Interviewer: The target is a T9SS type A sorting domain-containing protein from a Rhodothermaceae bacterium: MRGARTSIQRDPAEIPNGFTLSQNYPNPFNPQTKIEFEMKDGGFAKLKVYDVLGREVATLVDEHLAAGKYTATFNAANTLASGTYVYQLEVAGHRLSGKMMLVK

The starting binder is a nanobody: EVQLVESGGGLVQPGGSLRLSCAASGSIFGVLMMAWYRQAPGKGRELVAGIWDDGDKIYADSVKGRFTISRDNAKNTLYLQMNSLRPEDTAVYYCAFLMISRRRSSIRLYWGQGTLVTVSS

Modelled complex:
């Protein structure tokens, strides 16, 4: 199993001007954090979490999404160690990344 | 595609210093973190120090205050200054770049061959 189940919520507000990936909040987190992102165009979106060894520890988004603003929730499995993790959004040829700190 | 070559390892007495270097060549794009890892005999590899693409530095707790990571982007070279060395720092030290991969997982580590550091009387 790759990681914690997630949920994604679309904000019905105006269409964004571009593709963005925000810093997670809270950060540091334990065990839950939220990651906001924006898509000016629809496309197949992948939002994944990796540890510092480059191992995929979660998939938060792996589906076609319309243009809009989204919030994904990450719940770290209790087997994950405290430390830094990378989250990456891949959509419409864009790859955006951030880092977040799990503190148990 | 990227090639990483470490140097600077060797035998040093406790309390001594070493400076490791990592020369990078080949295709270097989409680098998220440049880092040093180490593997002691019988142990797994652990992150020692890293520099993120935004310039943030991270260190393992066991080396904070003793080790300093730095880079020279003009030379594509990563450094690890290791001061106040202890016997428990004995390990093979690896340079690794955490990079975007186009063909598999979106992120992958690319490793050098390693350089041995021995801290012993």
């Amino acid at each position: 199993m790759r990681g914690a189940r997630t949920s994604i919520q679309r904000d019905p507000a105006e269409i964004p001007n571009g593709f963005t990936l925000s810093q997670n909040y809270p950060n540091p987190f334990n065990p839950q954090t939220k990651i906001e992102f924006e898509m000016k165009d629809g496309g197949f979106a992948k939002l994944k979490v990796y540890d510092v060894l480059g191992r995929e520890v979660a998939t938060l988004v792996d589906e076609h999404l319309a243009a809009g603003k989204y919030t994904a929730t990450f719940n770290a499995a209790n087997t994950l160690a405290s430390g830094t993790y990378v989250y990456q959004l891949e959509v419409a040829g864009h790859r955006l990344s951030g880092k977040m700190m799990l503190v148990k | 595609e990227v090639q990483l070559v470490e140097s600077g390892g060797g035998l040093v007495q406790p309390g001594g210093s070493l400076r490791l270097s990592c020369a990078a060549s080949g295709s270097i794009f989409g680098v998220l973190m440049m880092a040093w890892y180490r593997q002691a005999p019988g142990k797994g590899r652990e992150l020692v120090a890293g520099i993120w693409d935004d310039g943030d530095k991270i260190y393992a707790d066991s080396v904070k205050g003793r080790f300093t990571i730095s880079r020279d982007n003009a030379k594509n070279t990563l450094y690890l200054q290791m001061n106040s060395l202890r016997p428990e720092d004995t390990a093979v030290y690896y340079c690794a770049f955490l990079m975007i991969s186009r063909r598999r997982s979106s992120i992958r580590l690319y490793w050098g061959q390693g350089t041995l550091v021995t801290v012993s009387s």

How does it sit?

Designer: All structures and outcomes here are computed, not measured. Numbering is sequential along each chain, not an antibody scheme.

The binder covers several strands and a loop. Its framework residues Tyr37, Leu47 and Trp111, with CDR3's Leu109, gather around the target loop's Val52 and Leu53. In CDR2, Trp52 lies against target Thr84, Val86 and Lys99, while Asp54 and Asp56 form salt bridges to that lysine. In CDR3, Ile107 rests on target Tyr50, Val86 and Gln88, and Ile100 and Ser101 reach target Arg95.

Interviewer: What do K57I and L109V do?

Designer: The variant is predicted to bind more tightly and becomes the baseline. CDR2 position 57 has no lasting target contact either way, and Val109 meets target Leu53 as leucine did. A smaller hydrophobic side chain seems sufficient there, but the contacts don't explain the gain.

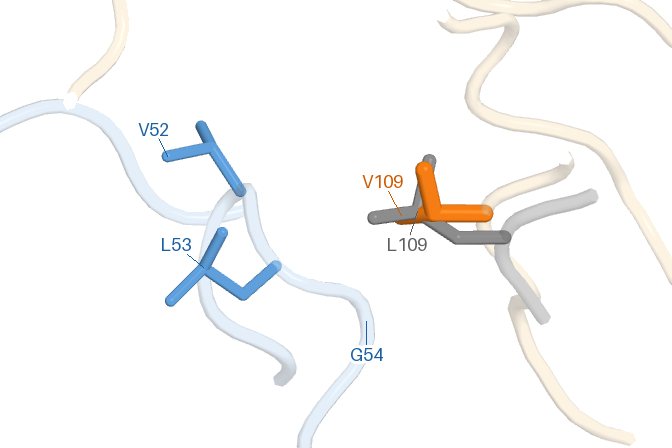
L109V beside target Val52, Leu53 and Gly54, with the old side chain gray, the new one orange and target residues blue. Throughout, dashed lines are the polar contacts of just the one model drawn; the text follows the consensus of the predictions, so the two can differ.

Interviewer: And W52N with I107Y?

Designer: Predicted binding is much weaker, with no reliable placement on the target. The binder's Trp52 spanned target Val52, Thr84, Val86 and Lys99, which a small polar asparagine probably cannot do. Tyrosine also adds bulk where Ile107 met target Tyr50, so either substitution could be responsible.

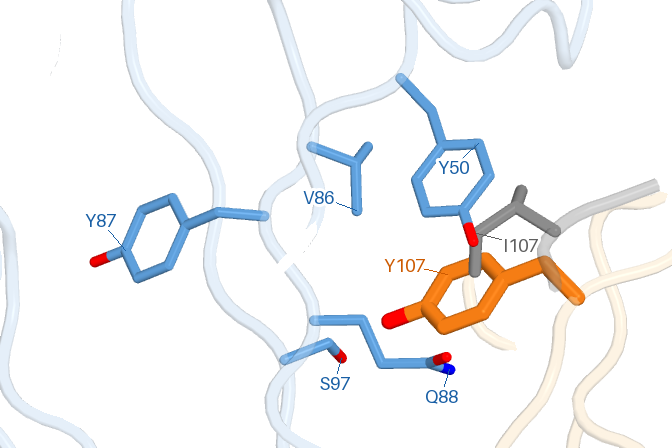
I107Y, laid onto the earlier pose, near target Tyr50, Val86 and Gln88.

Interviewer: What about I58E and S105G?

Designer: This pair is predicted to bind more tightly, and both carry forward. In CDR2, Ile58 only grazed target Thr84, whereas glutamate hydrogen-bonds to it. In CDR3, Ser105 bonded to target Tyr50 and Glu90; glycine trades those for a backbone hydrogen bond to target Gln88. A polar partner for the threonine and a more flexible loop may each help.

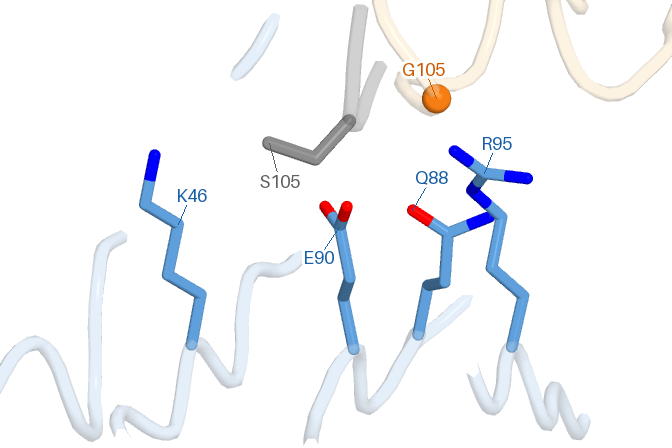
S105G near target Gln88 and Glu90.

Interviewer: How do D56I and I100R fare?

Designer: They are predicted to bind more weakly, so the baseline stays. Arg100 gains a hydrogen bond to target Ser97, where isoleucine only brushed target Gln88 and Arg95. But Ile56 cannot keep the salt bridge to target Lys99, and the binder's Leu47 leaves target Val52. Those losses plausibly outweigh the new bond.

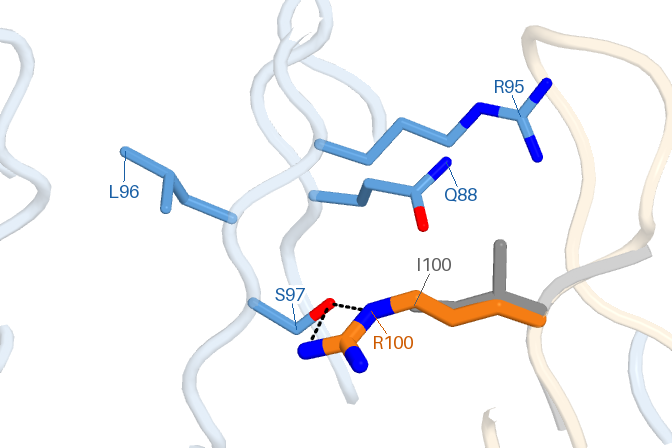
I100R near target Gln88, Arg95 and Ser97.

Interviewer: What happens with D56Y, G105L and I107V?

Designer: The prediction is weaker binding. Tyr56 touches target Lys99 but lacks the charge for a salt bridge. The shorter Val107 keeps target Tyr50 while losing Val86 and Gln88. Leu105 gives up the bond to target Gln88 for contacts with Lys46, Glu90 and Tyr50, and binder Leu32 picks up target Val86, apparently without making up the difference.

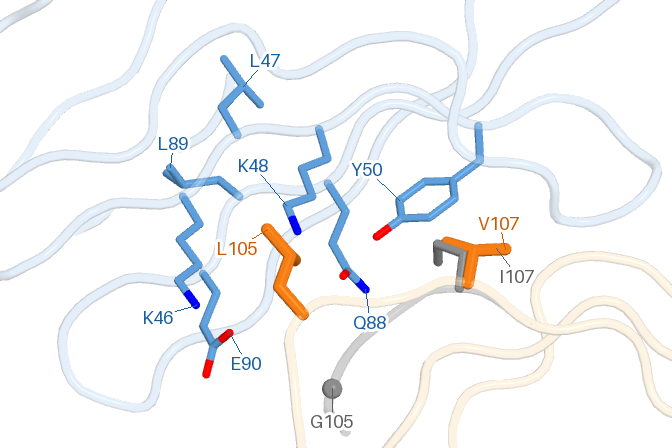
I107V and G105L near target Lys46, Tyr50, Gln88 and Glu90.

Interviewer: Suppose the substitutions are M33D, D54A and D56T?

Designer: That variant is expected to bind far more weakly, and its position is uncertain. It removes both aspartates that paired with target Lys99. It also puts a charge where CDR1's Met33 lay against the hydrophobic target Val52. Either could be costly.

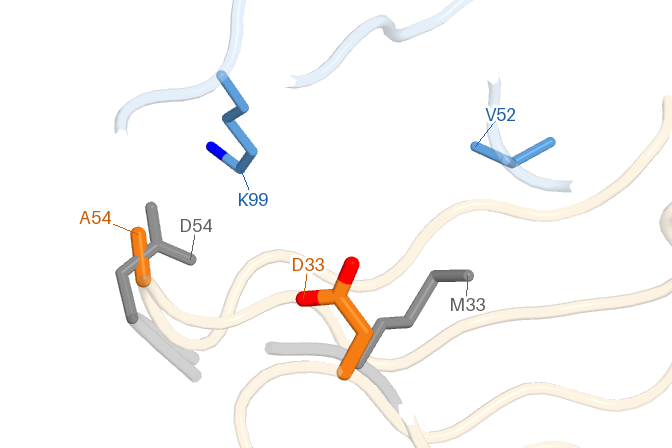
M33D and D54A, laid onto the earlier pose, with target Val52 and Lys99.

Interviewer: And W52T, I100L and R104L?

Designer: Much weaker binding is predicted, without a dependable pose. The binder's Ile100 and Arg104 made only glancing contacts, the latter with target Glu90. That makes the loss of Trp52's broad ring the likeliest cause, though it isn't isolated.

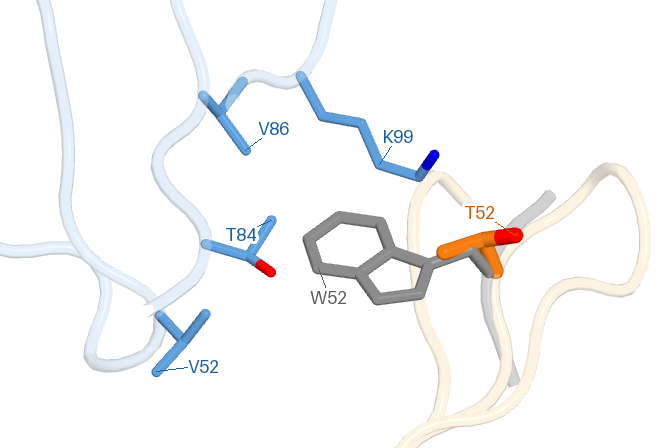
W52T, laid onto the earlier pose, among target Val52, Thr84, Val86 and Lys99.

Interviewer: What comes of L98M, I100Y and V109T?

Designer: Together they are predicted to bind far more weakly. In CDR3, Met98 meets target Val52 and Val86 more fully than leucine did, Tyr100 leans on target Arg95, and Thr109 adds hydrogen bonds to the backbone of target Leu53 and Gly54. However, the binder's Met33 and Leu47 both lose target Val52. The hydrophobic enclosure of that valine may matter more than the additions.

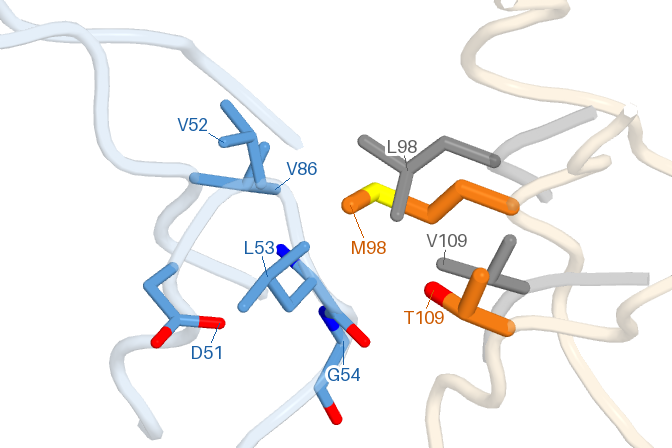
V109T and L98M near target Val52, Leu53, Gly54 and Val86.

Interviewer: How about I28F, R104D and S106N?

Designer: Tighter binding is predicted, making this the new baseline. CDR3's Asn106 hydrogen-bonds to target Tyr50, which serine simply rested against. Asp104 grazes target Arg95 where arginine grazed Glu90, and CDR1 position 28 has no stable contact before or after. The new bond is a plausible contributor, but this round cannot separate the substitutions.

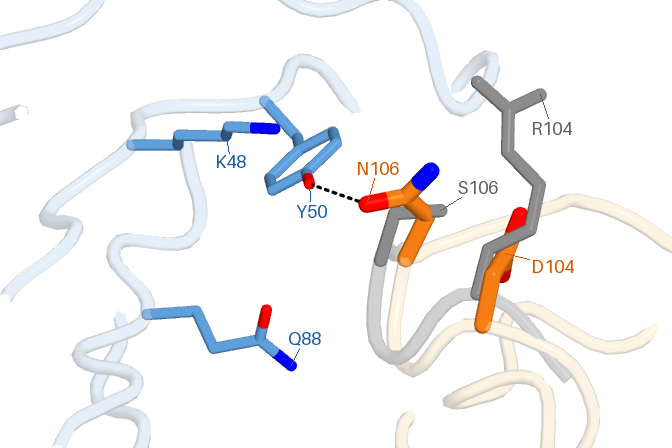
S106N and R104D near target Lys48, Tyr50 and Gln88.

Interviewer: What do L32R, I100F and I107F give?

Designer: A design predicted to bind more weakly. CDR1's Arg32 hydrogen-bonds to target Ser97, which leucine only skimmed, and Phe100 spreads over target Tyr50, Val86, Gln88 and Ser97. Phe107, though, loses target Gln88, and binder Tyr37 loses side-chain contact with target Val52 as Leu98 gains it. The new rings may compete for the same patch.

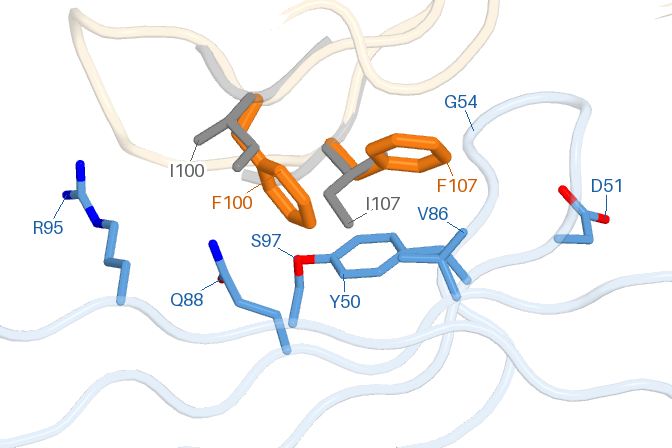
I107F and I100F near target Tyr50, Val86, Gln88 and Ser97.

Interviewer: And W52F with L98I?

Designer: The pair is predicted to bind much more weakly, and no trustworthy pose emerges. Phenylalanine is aromatic but smaller than tryptophan, so it may not span target Val52 to Lys99. The binder's Leu98 touched the target only lightly, although isoleucine's branching could disturb CDR3.

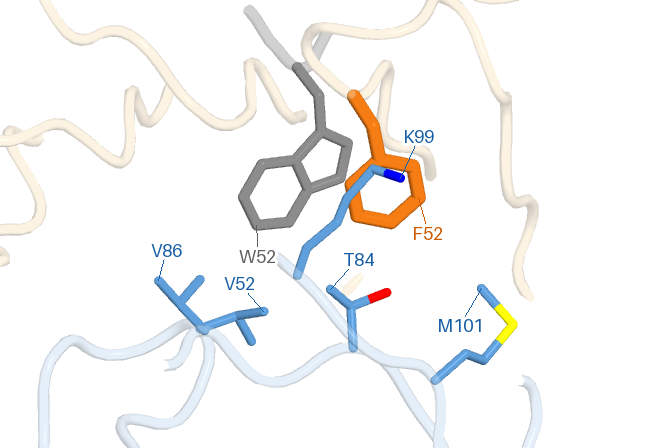
W52F near target Val52, Thr84, Val86 and Lys99.

Interviewer: What about W52D and N106M?

Designer: Predicted binding falls sharply, leaving the placement unresolved. Aspartate brings a charge to the partly hydrophobic surface that Trp52 covered, and methionine cannot reproduce Asn106's hydrogen bond to target Tyr50.

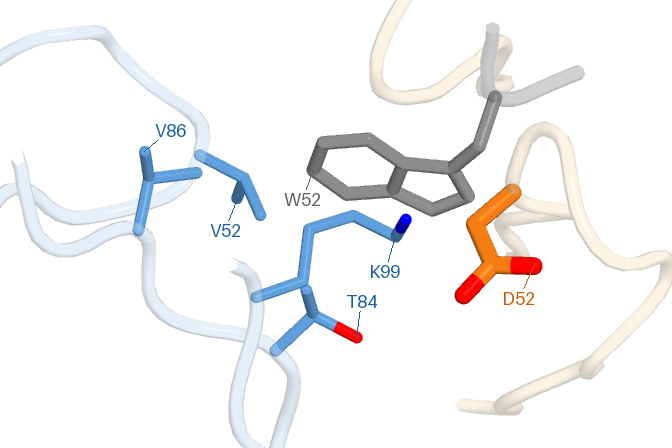
W52D near target Val52, Thr84, Val86 and Lys99.

Interviewer: And W52D alongside D56W and E58S?

Designer: This is also predicted to bind far more weakly, here in a shifted pose. The binder's Asp52 and Asp53 form salt bridges to target Lys99, Trp56 moves to target Met101, and Ser58 lacks the bond to target Thr84. Binder Met33 and Leu98 find new contacts, but Tyr37 and Asn106 lose their hydrogen bonds and Leu47 leaves target Val52. Pairing with the lysine seems insufficient by itself.

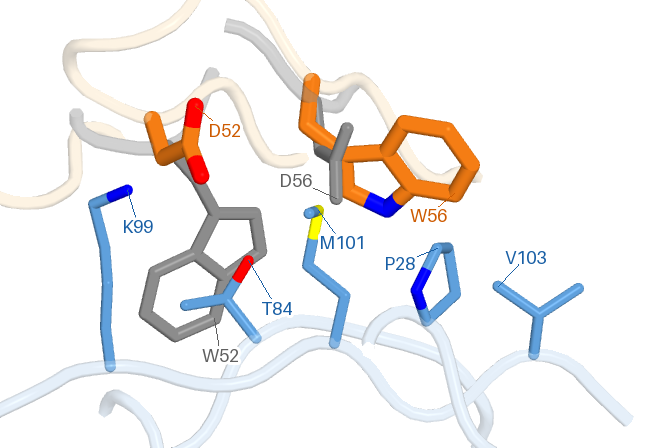
W52D and D56W, with the old binder laid onto the new pose, near target Thr84, Lys99 and Met101.

Interviewer: How do I100R, G105S and I107G turn out?

Designer: Far weaker binding is expected, with no settled pose. Glycine removes the side chain with which Ile107 covered target Tyr50, Val86 and Gln88. Ser105 may also alter the backbone that bonded to target Gln88, and Arg100 brings positive charge near target Arg95.

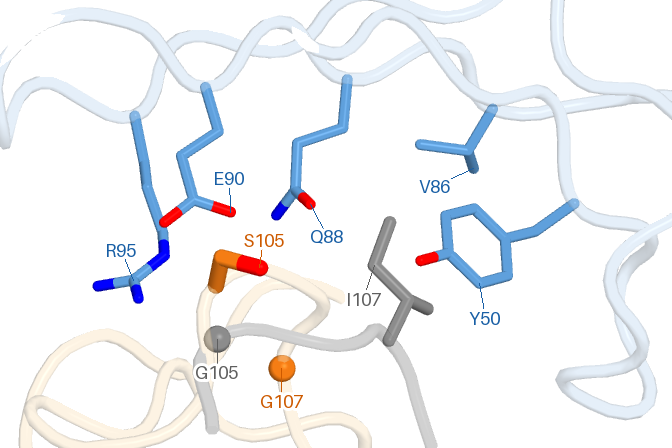
I107G and G105S, laid onto the earlier pose, near target Tyr50, Val86 and Gln88.

Interviewer: What about N106Q and I107E?

Designer: They are predicted to bind much more weakly, and the pose is unreliable. The longer glutamine may misplace the amide that bonded to target Tyr50, while glutamate puts a charge against target Tyr50 and Val86, where isoleucine fitted.

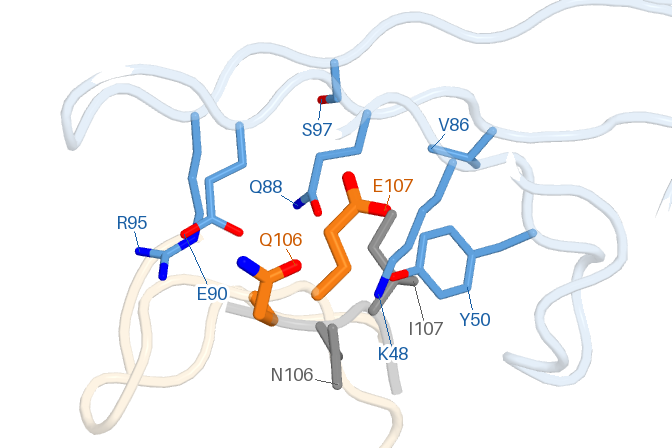
I107E and N106Q, laid onto the earlier pose, near target Tyr50, Val86 and Gln88.

Interviewer: And D104T, N106R and I107R?

Designer: The prediction is much weaker binding, with no convincing placement. Long, charged arginines replace both the hydrogen-bonding Asn106 and the hydrophobic Ile107, on a face already bearing target Lys48 and Arg95. Repulsion is plausible, and removing Asp104's negative charge could add to it.

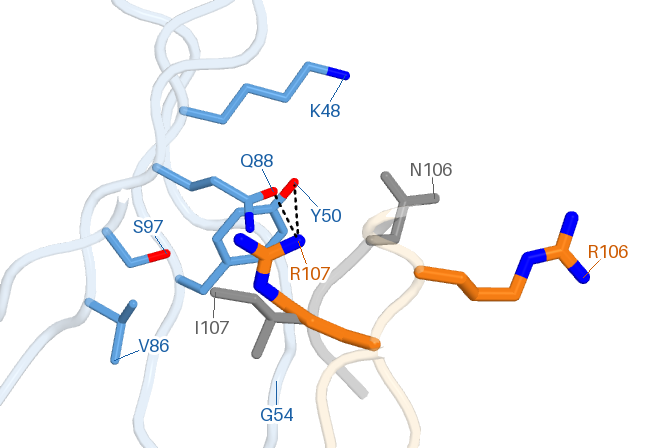
I107R and N106R near target Lys48, Tyr50, Val86 and Gln88.

Interviewer: Which design is best overall?

Designer: The baseline from round nine, carrying I28F, K57I, I58E, R104D, S105G, S106N and L109V. It is predicted to bind far more tightly than the start, with a confidently modelled interface.

Its sequence is: EVQLVESGGGLVQPGGSLRLSCAASGSFFGVLMMAWYRQAPGKGRELVAGIWDDGDIEYADSVKGRFTISRDNAKNTLYLQMNSLRPEDTAVYYCAFLMISRRDGNIRVYWGQGTLVTVSS

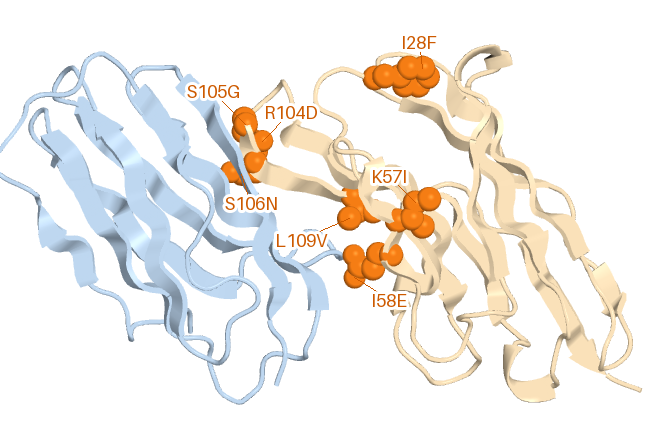
The final complex, with the target pale blue, the binder pale orange and side chains that differ from the start as orange spheres.

Interviewer: So what does this target want from a binder?

Designer: The predictions favor hydrophobic cover for target Val52 and Leu53, supplied by binder Met33, Tyr37, Leu47, Val109 and Trp111, with Tyr37 also bonding to the loop's backbone. Across the strands, they favor tryptophan at binder position 52 and isoleucine at 107. Every variant replacing either is predicted to bind more weakly, though other substitutions always came along.

Around that core, the favored binder has Asp54 and Asp56 for target Lys99, Glu58 for target Thr84, Asn106 for target Tyr50, and Gly105 bonding through its backbone to target Gln88.

The predictions argue against shrinking or charging the hydrophobic anchors, removing the lysine's acidic partners, or adding contacts at the cost of the hold on target Val52.